The target is the Toprim domain of RecR, a recombination protein from Gloeothece citriformis. The site is a mostly helical surface with adjoining loops, and the binder is a nanobody (VHH).

Target sequence: QTLCVVADSRDVIALEKTREYQGKYHVLGGVISPMDGIGPEQLNISPLVRRVSQHQIKEVILAISPSVEGETTTLYVGQLLKPFTKVTRIAFGLP

Starting nanobody: QVQLVETGGGLVQAGGSLRLSCAASGNTDNIEITGWFRQAPGKQRELVAAIRSSGQIIYADSVKGRFTISRDNTKGSVYLQMNSLKPEDTAVYYCAALAIEPGSRARLYWGRGTQVTVSS

Here is the predicted structure of the unmutated complex.
Amino acid sequence: QTLCVVADSRDVIALEKTREYQGKYHVLGGVISPMDGIGPEQLNISPLVRRVSQHQIKEVILAISPSVEGETTTLYVGQLLKPFTKVTRIAFGLP
Amino acid sequence: QVQLVETGGGLVQAGGSLRLSCAASGNTDNIEITGWFRQAPGKQRELVAAIRSSGQIIYADSVKGRFTISRDNTKGSVYLQMNSLKPEDTAVYYCAALAIEPGSRARLYWGRGTQVTVSS
């Protein structure tokens, strides 16, 4: 089973319009942003870890926009999950 | 917090066996994934085997059929039985755990490692 991780529910709509992905989504609810006081514990990162550990998730696709905060979030989630499961990235929003 | 301590490393001849133990202490009830990794000199640390809270087990292709990961839920220990050892298995072996701490923070913990040396 494959899980596509996005920052915002609107990103789900955007990805569904491509018709390129048929699997399930995990919505983080934002990005890590020190400037805005948003740390990893305020996002749905722990629920993502539980979902991966408790279901047969074979691949996690990180589809987070490549802003500074988005990249930070991608690296943070990747460092937690990449040792234990296949983690790939989509260049969402890039040409 | 979680502390991980590896034991069972050492020197063994090719074809031999070793059993590594990873003892976890601290807030171990919230460990979601535990795994064994290894790092040979000049190489990147690589996954050897992992066990998820669901019981699902993953092995690296290079060790399938030779290594077995297991968990003793009573003691909170995770083991790696290594059979048919090859010189290519020589590395420092690390235990790692992905845990959910109080306050909903996911954290990756590493042990200090134990050396495994397989002589030809």

On the target, the site spans P40 and E41, a stretch from S46 to Q56, and another from Y76 to K86. Residues are numbered sequentially along each chain, without an antibody scheme. Nothing here is measured in a lab: every structure and every effect is a computed prediction.

## Mutant 1

What does R52T/S54G/S104D do to the starting design? In CDR2, R52 hydrogen-bonds to target V52, I57 and T85, and S54 contacts target S53 and Q54. In CDR3, the S104 backbone bonds to target S46.

Predicted affinity rises, and this becomes the running best. T52 bonds to the backbone of target S53, G54 makes little contact, and D104 adds a salt bridge to target R50. That charge pairing may help, though no substitution is tested alone.

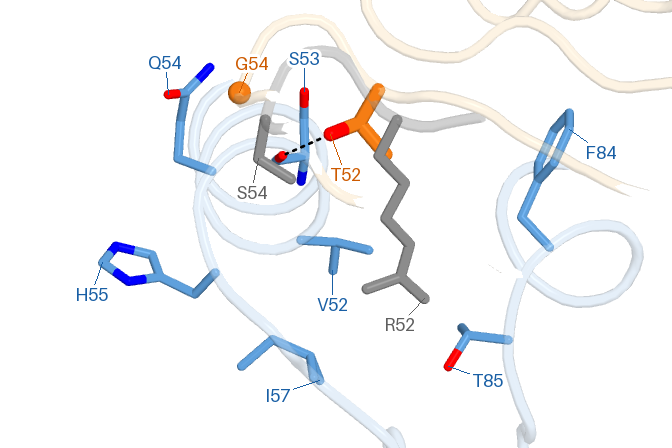
R52T/S54G near target V52, S53, Q54 and T85, with old side chains gray, new ones orange and target residues blue. Dashes in these pictures mark polar contacts in a single prediction; the text counts only contacts that most of the models share.

## Mutant 2

How does E32Q/I58R fare? Binder E32 lies against target V49 and hydrogen-bonds to target S53, while I58 only grazes target F84.

Predicted binding is improved, so both substitutions carry forward. Q32 keeps similar contacts, and R58 reaches target T85 and bonds to the backbone of target F84. A long hydrogen-bond donor plausibly suits the exposed carbonyls at this helix end.

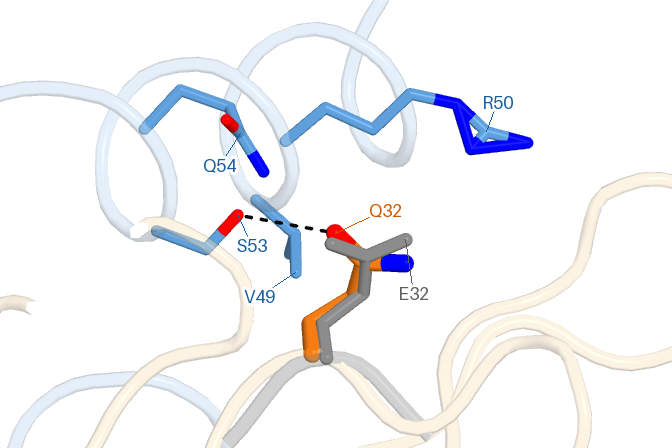
E32Q beside target V49, R50, S53 and Q54.

## Mutant 3

What follows from N30Y/L98F? Binder N30 has no lasting contact, whereas L98 sits against target V49, L80 and F84.

Predicted affinity falls sharply, and the pair is dropped. The mutant cannot be placed reliably on the target, so its contacts are unknown. A rigid ring may fit poorly where leucine meets this hydrophobic patch.

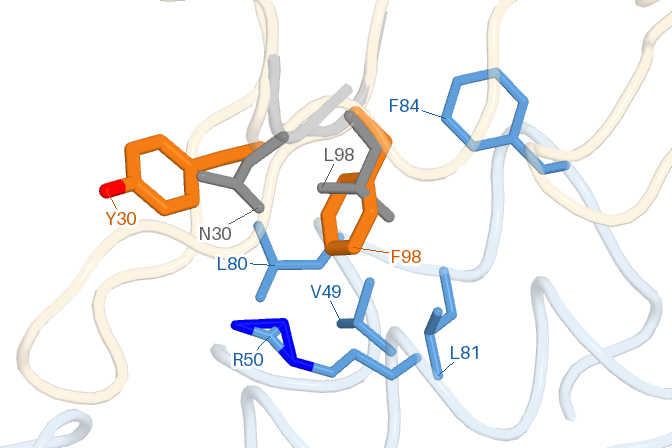
N30Y/L98F laid onto the earlier pose, with target V49, L80 and F84.

## Mutant 4

What about R58P/L98M/R105Q? Binder R58 contacts target F84 and T85, L98 covers the hydrophobic patch, and R105 here only brushes target S46 and Y76.

The calculation strongly disfavors this set, and the running best stands. P58 loses contact and M98 no longer reaches target V49, although Q105 hydrogen-bonds to target E41. The lost contacts may be responsible, or proline may distort the binder's strand.

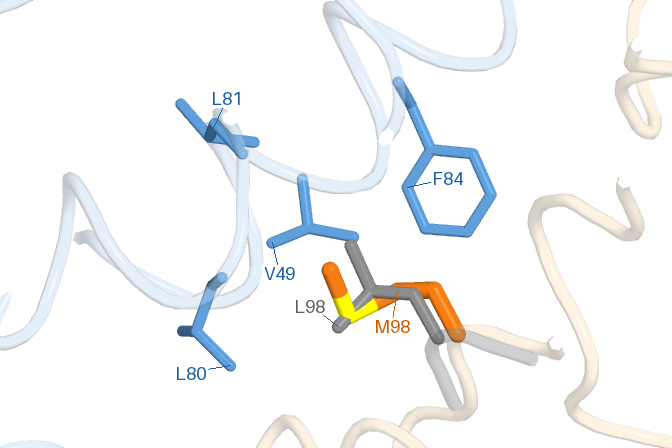
L98M with target V49, L80, L81 and F84.

## Mutant 5

What is the effect of Q56Y/A97Y? Binder Q56 rests on target H55 and hydrogen-bonds to target Q56, and A97 scarcely meets target F84.

Predicted binding is essentially unchanged, and neither is kept. Y56 lies along target Q54, H55 and Q56, while Y97 finds no steady partner. Broader packing may offset the lost hydrogen bond.

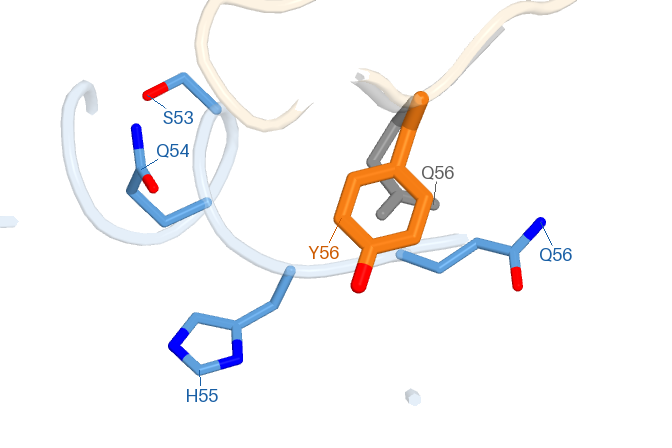
Q56Y beside target S53, Q54, H55 and Q56.

## Mutant 6

How does S53G/G54F compare with the running best? Binder S53 hydrogen-bonds to target S53 and Q54, and G54 bonds backbone to backbone with target S53.

Predicted affinity decreases, so the pair is set aside. G53 loses contact, and F54 leans on target S53 and Q54 without the backbone bond. This polar spot seems to reward hydrogen bonding over bulk.

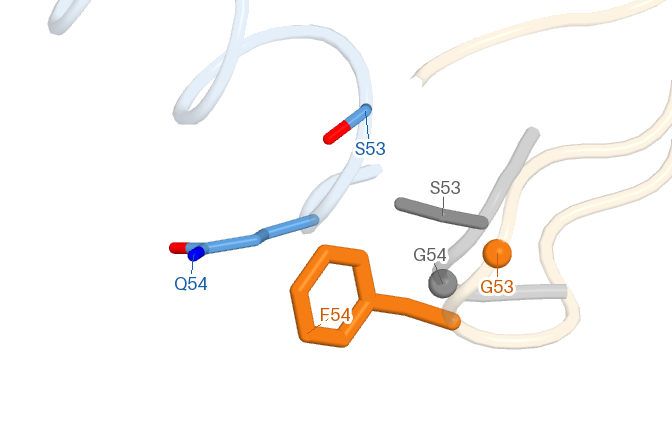
S53G/G54F with target S53 and Q54.

## Mutant 7

What happens with Q32M/D104S/A106V? Binder Q32 contacts target V49 and S53, and the D104 backbone bonds to target S46. A106 touches target L80, and its backbone bonds to target Y76.

The set is predicted to be harmless, but is not adopted. M32 lies against target V49, R50 and S53, V106 spreads over target I45, S46, V49 and L80, and S104 makes only faint contact. New packing perhaps balances the hydrogen bonds lost at these positions.

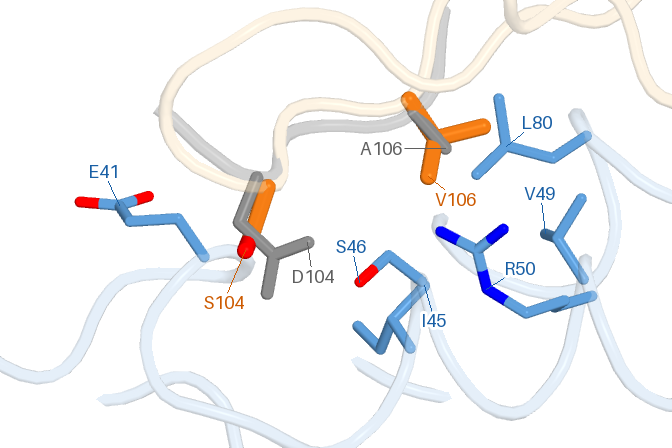
D104S/A106V near target I45, S46, V49, R50 and L80.

## Mutant 8

Where does I33L/R107F lead? Binder I33 rests against target F84, and R107 skims target L80.

Predicted binding is greatly reduced, and the running best stays. L33 touches target S53 and F84, F107 remains peripheral, and binder S53 loses its bond to target Q54. Other contacts form nearby, so the interface does not readily explain so large a drop.

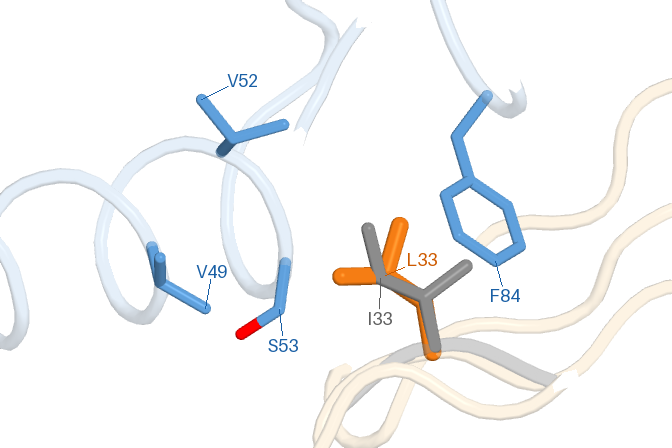
I33L with target V49, V52, S53 and F84.

## Mutant 9

What does T28I/T52A/A106P do? Binder T28 has no regular partner, T52 bonds to the backbone of target S53, and A106 contacts target Y76 and L80.

The combination is predicted to be harmful and is discarded. I28 stays free, P106 keeps alanine's contacts and adds target I45, S46 and V49, and A52 touches target S53 without bonding. Losing the threonine hydroxyl is one possible cause, and proline's constraint on CDR3 is another.

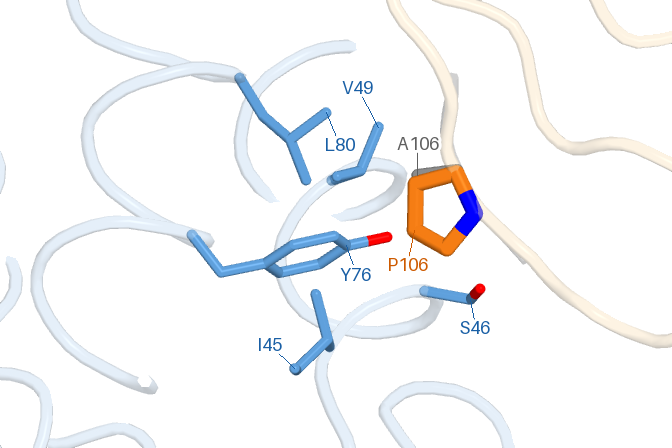
A106P among target I45, S46, V49, Y76 and L80.

## Mutant 10

How does G35F/A106L turn out? Binder G35 is just within reach of target F84, and A106 meets target Y76 and L80.

A steep fall in predicted affinity rules the pair out. No dependable binding arrangement emerges. Both substitutions enlarge small residues close to the target, so crowding is a reasonable guess.

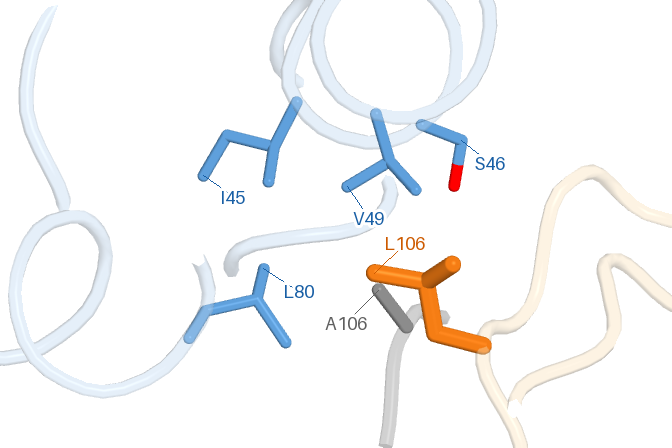
A106L with target I45, S46, V49 and L80.

## Mutant 11

What comes of Q56S/L108I? Binder Q56 contacts target H55 and Q56, and L108 lies against target F84.

This mutant is favored by the calculation and becomes the running best. S56 hardly touches the target, while I108 reaches both target L80 and F84. Binder A96 also settles against target F84, and Q32 against target R50. Fuller coverage of the hydrophobic patch is a likely reason, though either substitution could contribute.

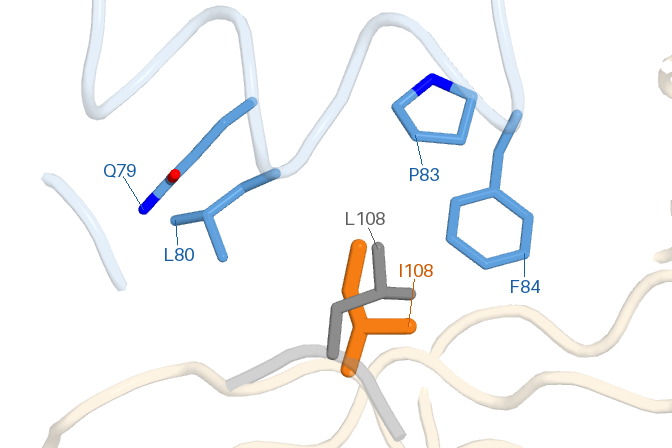
L108I beside target Q79, L80, P83 and F84.

## Mutant 12

What about R58F/I100Q/R105H? Binder R58 touches target T85, and I100 lies across target S46, V49 and R50. R105 now meets target P40 and forms a salt bridge with target E41.

Predicted affinity decreases greatly, and none is retained. The mutant's placement is too uncertain to read contacts from. Making position 100 polar, removing the charge pair or changing position 58 could each be costly.

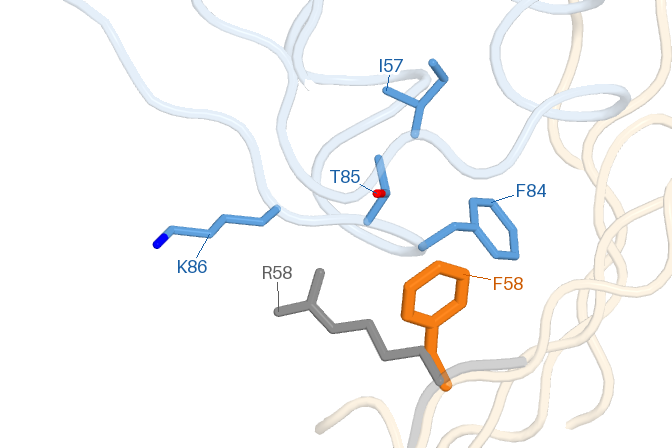
R58F laid onto the earlier pose, with target I57, F84, T85 and K86.

## Mutant 13

How does I33V/I108S fare? Both binder isoleucines touch target F84, and I108 also meets target L80.

The pair is predicted to be very harmful and is left behind. No trustworthy complex results. Both side chains shrink and one turns polar, which probably removes hydrophobic cover around target F84.

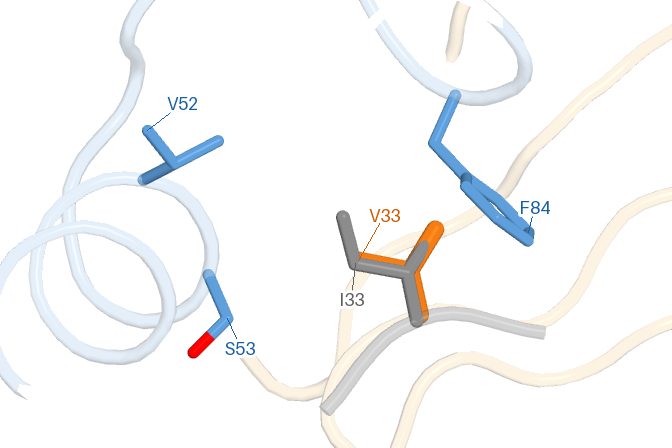
I33V near target V52, S53 and F84.

## Mutant 14

What follows from D29S/S56L/A106L? Binder D29 has no stable contact, S56 grazes target H55 and Q56, and A106 touches target L80.

Predicted binding is much reduced, leaving the running best in place. S29 remains free, L56 meets target Q54 and H55, and L106 adds target I45, S46 and V49. Binder Q32 and S53, however, lose their hydrogen bonds to target S53. The larger side chains may push the binder out of position.

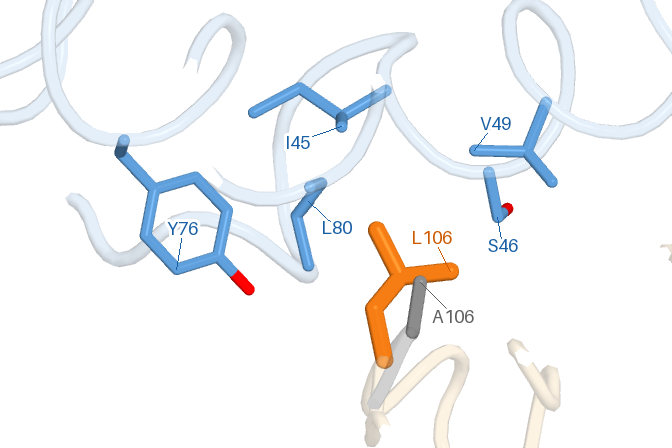
A106L among target I45, S46, V49, Y76 and L80.

## Mutant 15

What is the effect of R58I/A106L? Binder R58 rests on target T85, and A106 on target L80.

The pair is heavily disfavored by the calculation and is not kept. I58 still touches target T85, and L106 again reaches target I45, S46 and V49. Nearby, D104 loses its backbone bond to target S46, and R105 leaves target P40. Leucine 106 is common to three large predicted losses, which suggests that it displaces CDR3, although it is never tested alone.

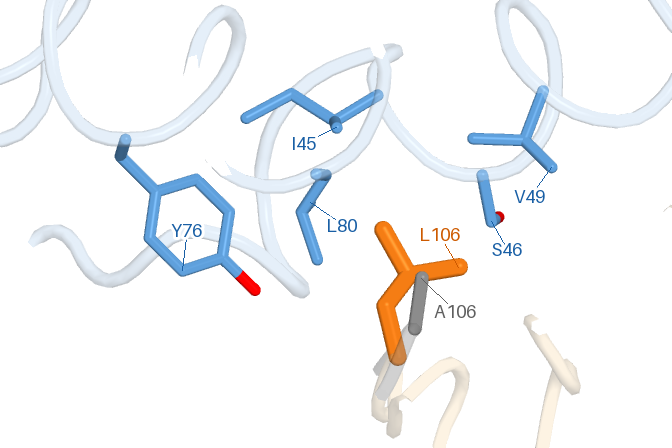
A106L beside target I45, S46, V49, Y76 and L80.

## Mutant 16

What happens with A50M/S53Q? Binder A50 lightly touches target F84, and binder S53 hydrogen-bonds to target S53 and Q54.

Predicted affinity falls, and the running best holds. M50 presses against target F84, but binder A96 loses that contact and R58 leaves target T85. Q53 bonds only through its backbone, to target S53. Glutamine may be too long to copy serine's bonds, or methionine may crowd its neighbors.

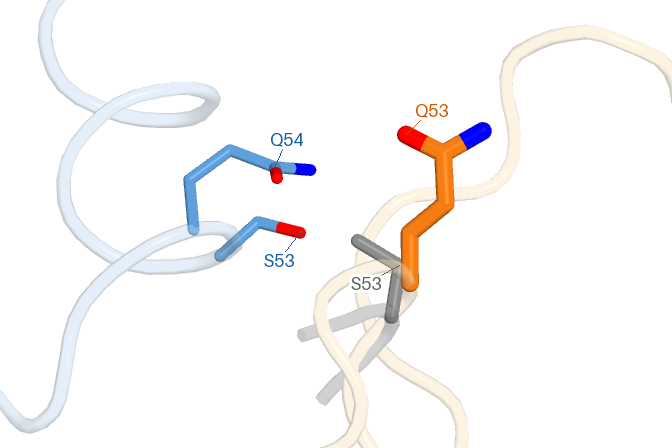
S53Q with target S53 and Q54.

## Mutant 17

Where does I33A/R58Y/D104I lead? Binder I33 touches target F84 and R58 touches target T85, while D104 bonds to target S46 and pairs with target R50.

Predicted binding is severely reduced, and the set is dropped. The prediction settles on no clear arrangement. Lost packing at position 33 and the lost charge at 104 are candidate causes, but they cannot be separated from R58Y.

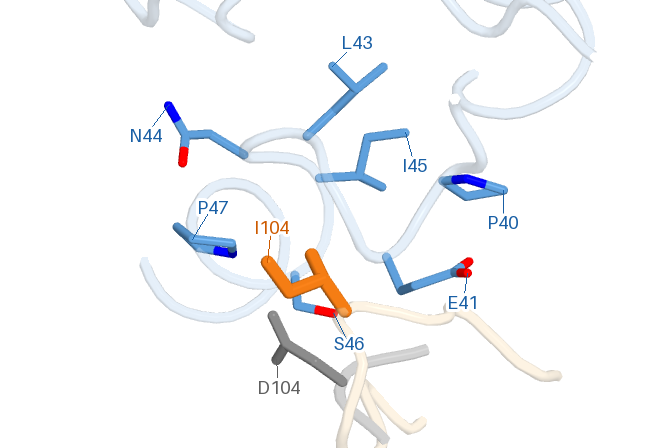
D104I laid onto the earlier pose, with target E41, N44, I45 and S46.

## The overall best

The best design is mutant 11, which carries E32Q/R52T/S54G/Q56S/I58R/S104D/L108I relative to the start. Its predicted binding is greatly improved over the starting nanobody, and its interface is modelled with confidence.

Final sequence: QVQLVETGGGLVQAGGSLRLSCAASGNTDNIQITGWFRQAPGKQRELVAAITSGGSIRYADSVKGRFTISRDNTKGSVYLQMNSLKPEDTAVYYCAALAIEPGDRARIYWGRGTQVTVSS

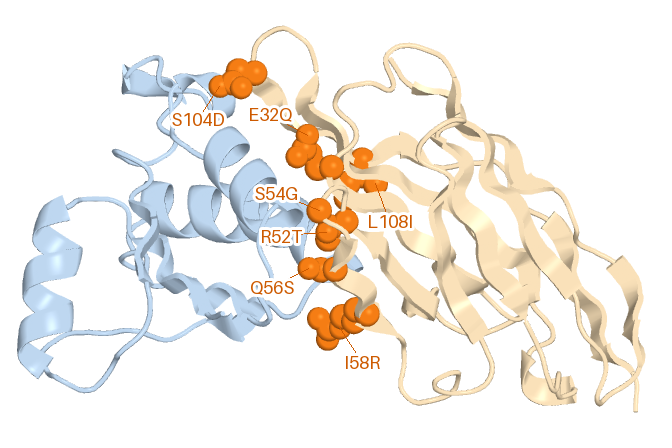
The whole final complex, with the target pale blue, the binder pale orange and side chains that differ from the start as orange spheres.

## What does this target want from a binder?

The predictions favor close aliphatic packing on target V49, L80 and F84. Binder I33, L98, I100 and I108 supply it, supported by A96 and the framework's aromatic F37. Because substitutions always come in groups, preferences at single positions remain inferences.

Around target S53 and Q54, they favor small hydrogen-bonding residues in CDR2, namely binder T52, S53 and G54, with Q32 alongside. At the edges, binder D104 and R105 complement target R50 and E41, and R58 rests on target T85. Binder positions 32, 56 and 104 show some latitude, since mutants with methionine, tyrosine and serine there, respectively, leave predicted binding about the same.

The calculation disfavors mutants that replace binder I33 or L98, make position 100 or 108 polar, or remove the hydroxyls at 52 and 53. The same holds for those that replace R58 or put leucine at 106, where valine appears tolerated. Extra contact from a bigger side chain does not by itself raise predicted affinity, especially when neighboring hydrogen bonds are lost.